# Two Helices on an Arginine and Two Phenylalanines

One arginine on the target draws more partners from the starting binder than any other residue. Two acidic side chains pair with it, a valine rests against it, and a serine hydrogen-bonds to it. The target is a bacterial bacteriocin-protection protein of the YdeI/OmpD-associated family, and the sequence shown may be one domain of it. The binder is an 82-residue minibinder. Structures and binding outcomes alike are computed from models of the two proteins together; none has been measured.

Target sequence: MQPAGFAAIEVAKRNGQWDKAYESQSTVSMPDDFAAELAQHEAAKQFYEQLNRQNQFAILFRIHQAKKPETRAKRIEQFIAMLERGEMLYPKAKA

Starting binder, the first parent: HHRIRRIRRRLRIVRALKRIVQRLLSAAYDRLDRLERRGPEARREQRETRREIIALGYFASYLVDIEEALKAELARAEAAAQ

This is the structural model for those sequences.
Amino acid sequence: MQPAGFAAIEVAKRNGQWDKAYESQSTVSMPDDFAAELAQHEAAKQFYEQLNRQNQFAILFRIHQAKKPETRAKRIEQFIAMLERGEMLYPKAKA
Amino acid sequence: HHRIRRIRRRLRIVRALKRIVQRLLSAAYDRLDRLERRGPEARREQRETRREIIALGYFASYLVDIEEALKAELARAEAAAQ
């Protein structure tokens, strides 16, 4: 039983992040600008397509949340570089 | 150094929240996988689980922003103390 998990949800509700996410969309889609950058970087694209759903969506959440175009472009650039290195946000834990 | 200790304490709290949210996300993705194998009979449960994933995913992204800001503040505080 994880009462701390309920606390995290309650904090999200108080900060308005829960309401914003609940109203946005029922699925997370690939943004056109990120898709265009992936298309120019074949190794990054292939690695992204091999990632599990959690790792794919984690990247998309960071891009979608960026409010300023400069921040969004910087995040896309950083994720392309990360993917070209064969790195992911949530690697499988070693034994 | 009261300021540095306060920033470090806030970092510990944010990191603990990130771990909890990641565990909740991992469990929600596992649950969605099982629900999708059940097919259309579980459509409502699939939608509820997707909404949970989206809410937690954006909250996790928000916590990353908070952590990055605190790390930058800590670096400035440490530089000023030299």
């Amino acid at each position: 039983m994880q009462p701390a998990g309920f606390a995290a949800i309650e904090v999200a509700k108080r900060n308005g992040q829960w309401d914003k996410a609940y109203e946005s969309q029922s699925t997370v889609s690939m943004p056109d600008d990120f898709a265009a950058e992936l298309a120019q970087h074949e190794a990054a694209k292939q690695f992204y397509e091999q990632l599990n759903r959690q790792n794919q969506f984690a990247i998309l959440f960071r891009i979608h949340q960026a409010k300023k175009p400069e921040t969004r472009a910087k995040r896309i650039e950083q994720f392309i570089a990360m993917l070209e290195r064969g790195e992911m946000l949530y690697p499988k834990a070693k034994a | 150094h009261h300021r540095i200790r306060r920033i470090r304490r806030r970092l510990r709290i944010v990191r603990a929240l990130k771990r909890i949210v990641q565990r909740l996300l991992s469990a929600a993705y596992d649950r969605l996988d099982r629900l999708e194998r059940r097919g259309p009979e579980a459509r409502r449960e699939q939608r509820e689980t997707r909404r949970e994933i989206i809410a937690l995913g954006y909250f996790a992204s928000y916590l990353v922003d908070i952590e990055e800001a605190l790390k930058a503040e800590l670096a400035r505080a440490e530089a000023a103390a030299q």

That arginine is the target's R62. Near it lie the target's F61 and F57, then R53 and Q54, with T27, V28 and Y90 at the edges. The binder covers them with two helices. Helix 1 brings Q22, Y29, D33 and E36; helix 2 brings I54, Y58, S61, V64, D65 and E68.

## Helix 1 over R53 and F57

Is the variant with L17F, Y29V, L32Y and I53A a better binder than the parent? No, it is predicted to be a far poorer one. In the parent, the binder's Y29 lies against the target's R53, Q54 and F57, L32 touches R53, I53 makes slight contact with F61, and L17 has no steady partner. The variant gives no reliable docked arrangement, so its new contacts can't be read. Valine offers much less surface than tyrosine, which may contribute, but four mutations came together and none can be singled out.

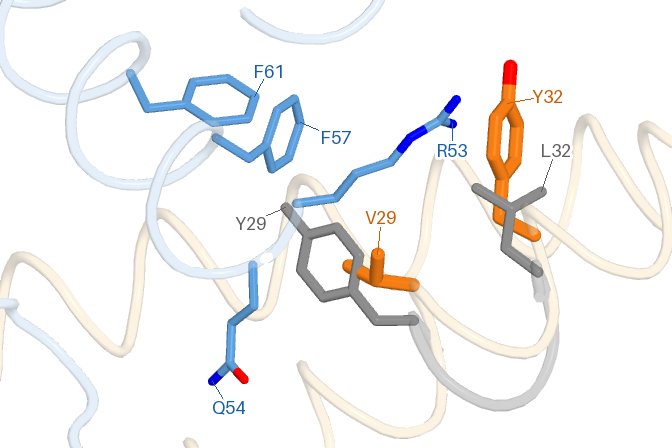
Close-up of Y29V and L32Y with the target's R53, Q54, F57 and F61; the old side chains are gray, the new ones orange and the target's residues blue. In every panel, a dashed line is a polar contact in that particular model; the text counts only contacts that most of the models share.

Does D33Q, on helix 1, leave the binding affinity intact? No, predicted affinity drops sharply. The binder's D33 forms a salt bridge with the target's R53. Glutamine is polar but uncharged, so it can't replace that ion pair, and the model no longer settles on a dependable pose. This mutation stands alone, so the loss points to the negative charge at 33.

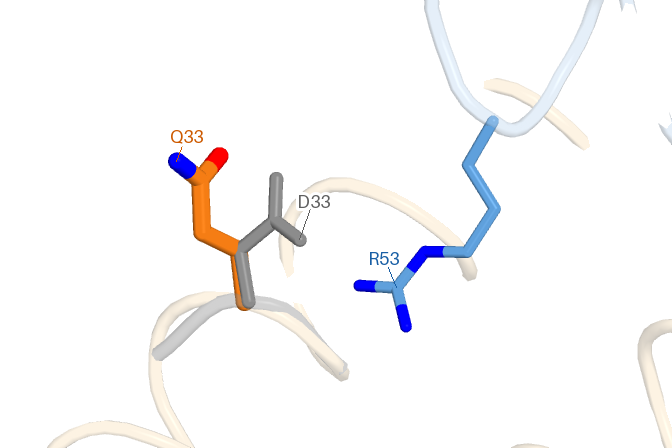
Close-up of D33Q beside the target's R53, with the variant laid onto the earlier design's pose.

Should L25I with Y29F, both on helix 1, be prioritized when choosing which binders to make? Yes, prioritize it; binding is predicted to rise. F29 keeps the contacts Y29 had with the target's R53, Q54 and F57 and adds T27. I25 now rests on F57, where L25 only grazed Q54. The binding pose shifts, and I53 gains contact with T27 and F57, while R51, Y58 and S61 each lose a contact. Phenylalanine keeps the aromatic ring without the hydroxyl, which probably suits this largely nonpolar patch, though the two mutations can't be separated. Both carry forward into the new parent.

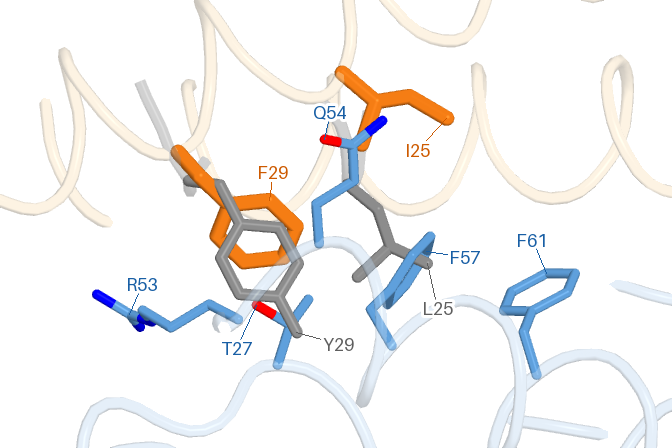
Close-up of Y29F and L25I with the target's T27, R53, Q54, F57 and F61.

## Both helices, from R62 across to Y90

Does the combination F29H, E36Q, I54W and D65W leave binding intact? No, it is predicted to impair it severely. In the parent, E36 pairs with the target's R53, D65 pairs with R62, I54 sits against T27, and F29 covers T27, R53, Q54 and F57. No trustworthy pose remains. Two acidic partners of arginines are gone at once, a plausible cause, but the blame can't be divided among the four.

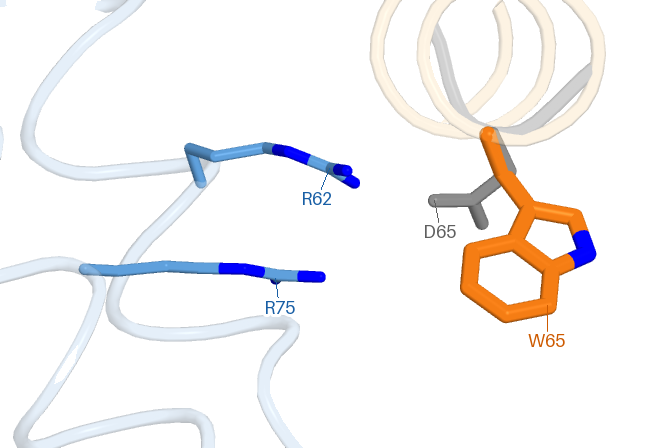
Close-up of D65W with the target's R62 and R75, with the variant laid onto the earlier design's pose.

Briefly, what do Q22R, E41A, R43E and V64E do to binding? They impair it, by prediction. The binder's Q22, on helix 1, hydrogen-bonds through its side chain to the target's Q54 and Y90; R22 loses those bonds but keeps its backbone bond to Q54 and its contact with Y90. E64 still lies against R62, and positions 41 and 43 have no steady partner before or after. A few contacts even appear elsewhere. The lost side-chain bonds may matter, but this group alone can't show it.

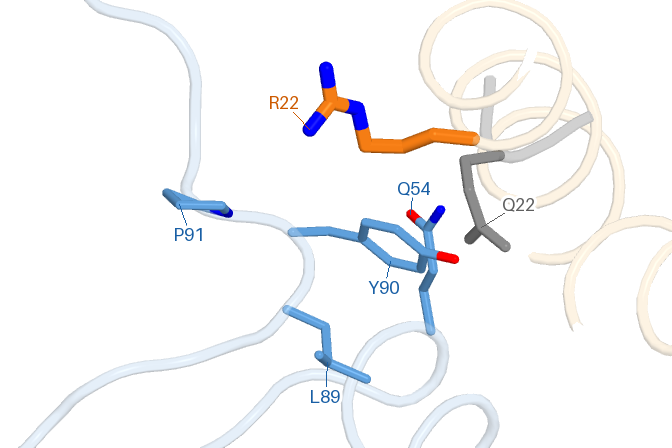
Close-up of Q22R with the target's Q54, L89, Y90 and P91.

Is the Q22G variant a better binder than the parent? No, it is predicted to be a poorer one. Here position 22 changes alone. The backbone hydrogen bond to the target's Q54 survives, while the side-chain bonds to Q54 and Y90 and the contact with Y90 all go. Glycine has no side chain to make them, so the glutamine side chain seems to earn its place.

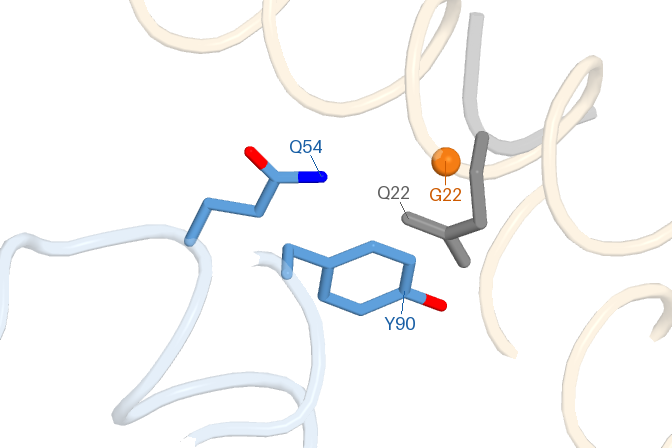
Close-up of Q22G with the target's Q54 and Y90.

Does I54V, on helix 2, leave the binding affinity intact? No, affinity is predicted to drop. The parent's I54 sits firmly against the target's T27; V54 makes only glancing contact with T27, F57 and F61. Valine is one carbon shorter, which probably leaves the pocket less well filled.

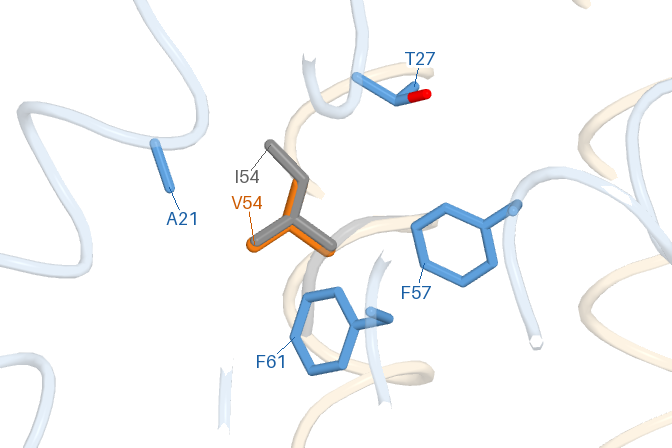
Close-up of I54V with the target's A21, T27, F57 and F61, with the old binder laid onto the new pose.

Should the set R50K, I54M, Y58F and F59E, all on helix 2, be prioritized? Yes; binding is predicted to improve. M54 reaches the target's T27, V28, F57 and F61, where I54 held only T27. F58 keeps both contacts of Y58, with F61 and Q65. K50 settles against Y22, and position 59 has no steady partner either way. Methionine's longer nonpolar side chain is a likely contributor, but the gain belongs to the set. All four mutations carry forward.

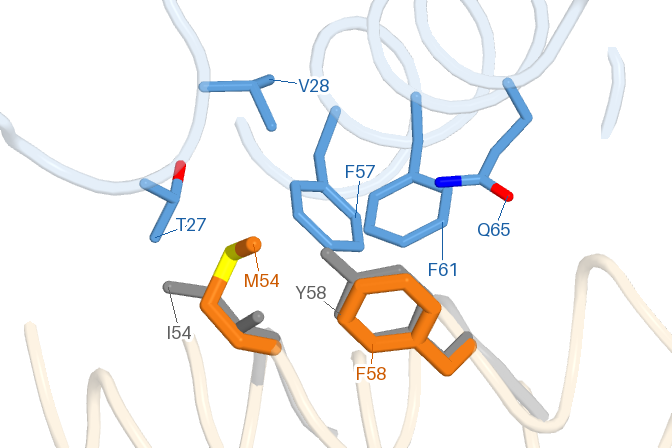
Close-up of I54M and Y58F with the target's T27, V28, F57, F61 and Q65, with the old binder laid onto the new pose.

## Around F57 and its neighbors

Does I25F with K50Y leave binding intact? No, it is predicted to impair it badly, even though both new side chains find partners. F25 contacts the target's Q54, F57 and Y90, and Y50 lies against Q25 and S26 and hydrogen-bonds to the backbone of Q25. But the pose shifts: Q22 gives up its side-chain bond to Q54, I53 leaves T27, and M54 leaves V28. The added aromatic bulk may force that trade, though which residue is responsible stays open.

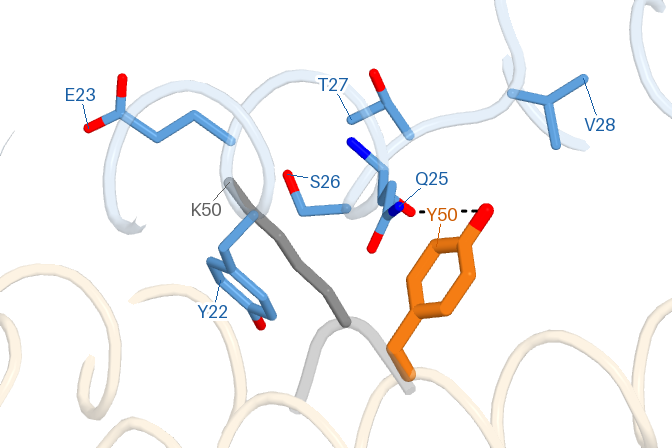
Close-up of K50Y with the target's Y22, E23, Q25, S26, T27 and V28.

Briefly, I25W and binding? It impairs it, with a large predicted loss. This time position 25 changes alone. W25 covers the target's F57, A58 and Y90, more than I25 did, yet the pose shifts, Q22 loses both its backbone and side-chain bonds to Q54, and I53 loses T27. Tryptophan is much larger than isoleucine, and its size probably disturbs the fit around it.

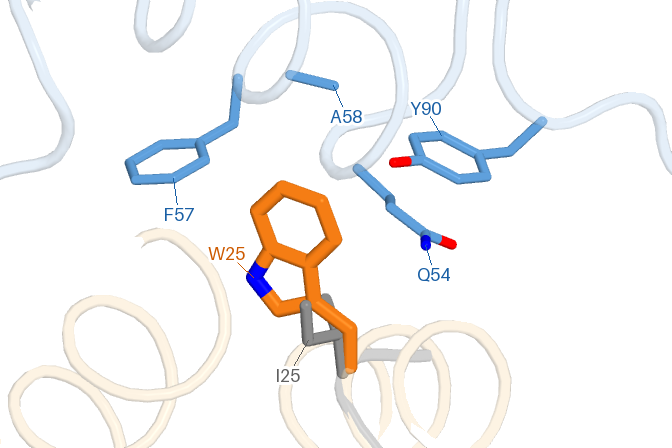
Close-up of I25W with the target's Q54, F57, A58 and Y90, with the old binder laid onto the new pose.

Is the variant with F29L, R43S, V64I and E68A a better binder than the parent? No, it is predicted to be far poorer. The parent's F29 spans the target's T27, R53, Q54 and F57; V64 lies on R62, E68 pairs with R62, and R43 only brushes D19. The variant has no dependable pose. Leucine lacks an aromatic ring and alanine lacks a charge, so either change could contribute; the group doesn't say which.

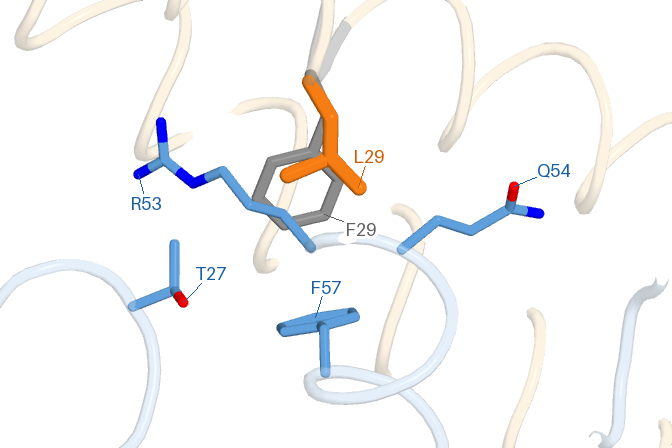
Close-up of F29L with the target's T27, R53, Q54 and F57, with the variant laid onto the earlier design's pose.

## R62 and the length of helix 2

Does Q46V with E68Q leave the binding affinity intact? Yes, predicted affinity is about the same. Q68 replaces the salt bridge to the target's R62 with a hydrogen bond, and position 46 has no steady partner in either version. A polar side chain at 68 seems able to stand in for a charged one, unlike at D33. With no gain, the parent stays as it was.

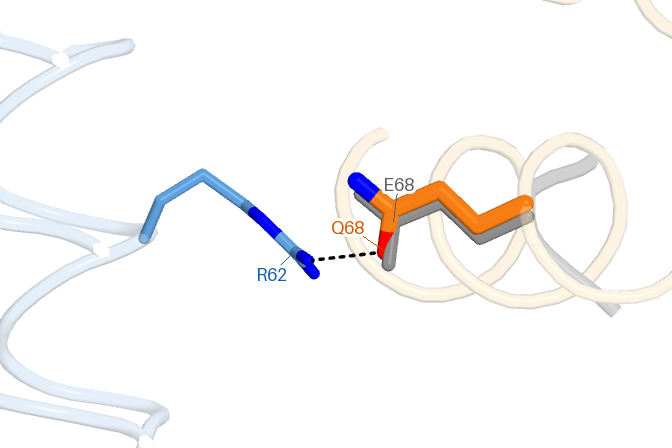
Close-up of E68Q with the target's R62.

Should F29Q, R44I, R51I and G57F be prioritized together? No, deprioritize them; binding is predicted to fall steeply. The binder's F29 holds its four target contacts in the parent, its G57 lightly touches the target's F57 and F61, and R44 and R51 have no steady partner. The pose becomes unreliable. Glutamine is a polar replacement in a mostly nonpolar spot, one possible reason among several.

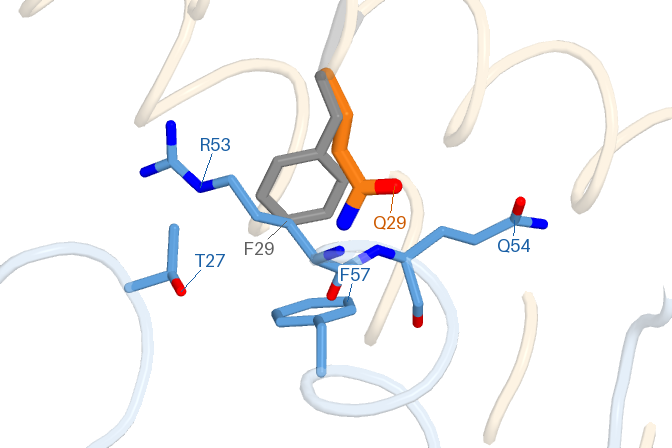
Close-up of F29Q with the target's T27, R53, Q54 and F57, with the variant laid onto the earlier design's pose.

Does the group Q22E, L32F, F58L and E68D leave binding intact? No, it is predicted to impair it greatly. In the parent, Q22 bonds to the target's Q54 and rests on Y90, L32 grazes R53, F58 lies on F61 and Q65, and E68 pairs with R62. Again no dependable pose emerges. Leucine takes an aromatic ring away from F61, which may hurt, but the four effects can't be told apart.

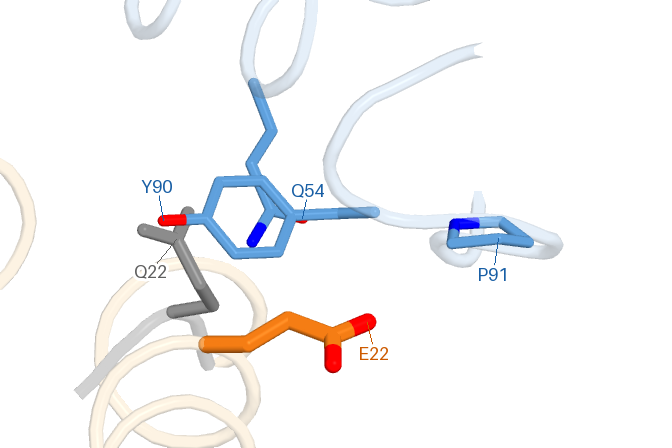
Close-up of Q22E with the target's Q54, Y90 and P91.

Briefly, R43N with G57W, both on helix 2, and binding? They impair it, with a large predicted loss. The parent's R43 only brushes the target's D19, while its G57 sits lightly beside the target's F57 and F61. No reliable pose remains. Tryptophan is vastly larger than glycine, so crowding at 57 is a reasonable suspicion, not a proven cause.

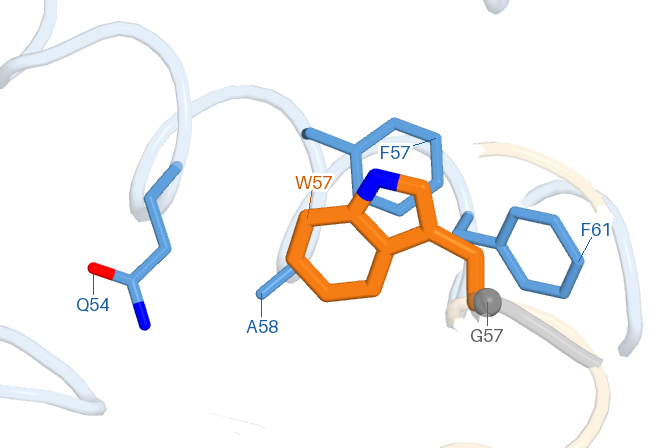
Close-up of G57W with the target's Q54, F57, A58 and F61, with the variant laid onto the earlier design's pose.

Is the R47K variant, changed on helix 2, a better binder than the parent? No, the two are predicted to be on a par. R47 made only slight contact with the target's W18, and K47 makes none that lasts. The pose shifts, but the positive charge is kept and little was at stake here. The parent is unchanged.

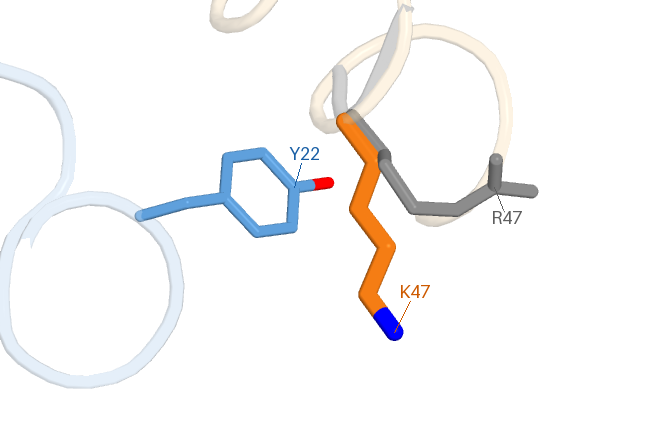
Close-up of R47K with the target's Y22, with the old binder laid onto the new pose.

Does F58W with V64A leave the binding affinity intact? No, it is predicted to drop. W58 still covers the target's F61 but loses Q65. A64 keeps its contact with R62, and S61 gains a hydrogen bond to Q65, which doesn't rescue the variant. Tryptophan's extra size may fit less well than phenylalanine, though the mutation at 64 could share the blame.

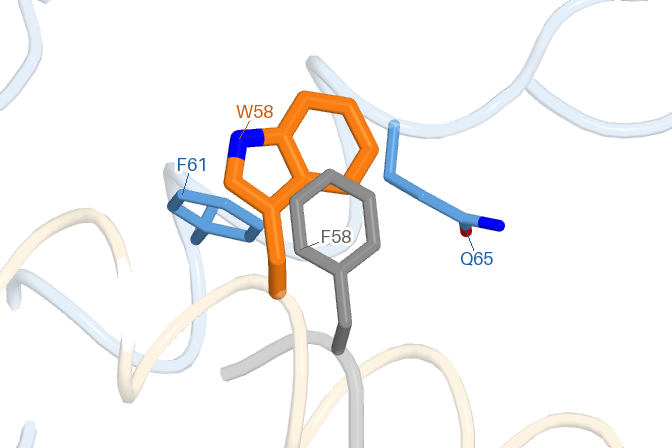
Close-up of F58W with the target's F61 and Q65.

Should S61N, on helix 2, be prioritized? Yes; binding is predicted to improve. S61 touched only the target's F61. N61 covers F61 and Q65 and hydrogen-bonds to R62, at the cost of I53's contact with T27. Asparagine is larger than serine and still polar, which probably lets it serve both neighbors. The mutation acts alone and carries forward.

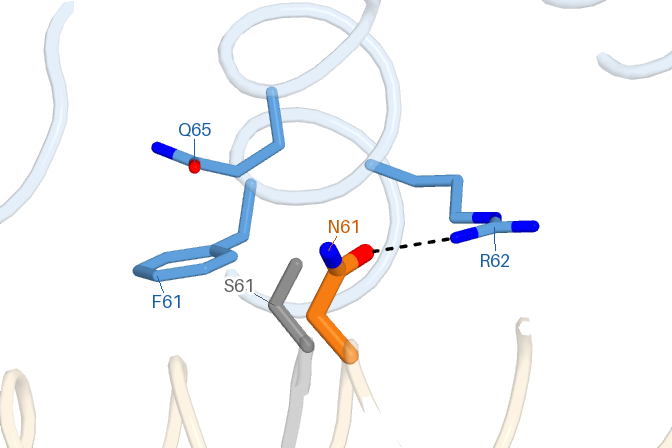
Close-up of S61N with the target's F61, R62 and Q65.

The S61N variant is the overall best, and its predicted binding is far better than the starting binder's. It carries L25I, Y29F, R50K, I54M, Y58F, F59E and S61N.

Final sequence: HHRIRRIRRRLRIVRALKRIVQRLISAAFDRLDRLERRGPEARREQRETKREIMALGFEANYLVDIEEALKAELARAEAAAQ

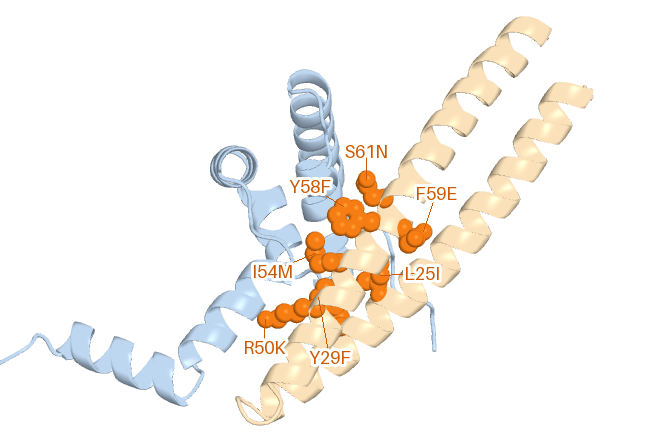
The whole final complex, with the target pale blue, the binder pale orange, and the side chains that differ from the start as orange spheres.

## What this target wants from a binder

The predictions favor a nonpolar core facing the target's F57 and F61, edged by acidic and polar side chains.

At position 29, they favor phenylalanine. Valine, histidine, leucine and glutamine all appeared in failing variants, though always with other mutations. At 54, methionine looks best; valine alone was worse, and tryptophan failed in company. At 58, phenylalanine is favored, with leucine and tryptophan doubtful for the same reason. At 25, isoleucine fits and tryptophan alone does not: more contact is no gain if the neighbors lose theirs. Glycine at 57 is best left small, though both larger residues were tested alongside other changes.

For the arginines, keep an acid at 33 facing R53; this is the clearest charge requirement. Keeping E36 and D65 is prudent, though neither was tested alone. Position 68 tolerates glutamine, so there a hydrogen bond to R62 appears to be enough.

Keep glutamine at 22 for Q54 and Y90, and asparagine at 61 for F61, R62 and Q65. Avoid neutralizing D33, trimming Q22 or forcing tryptophan in at 25. Positions 46 and 47 appear to matter little.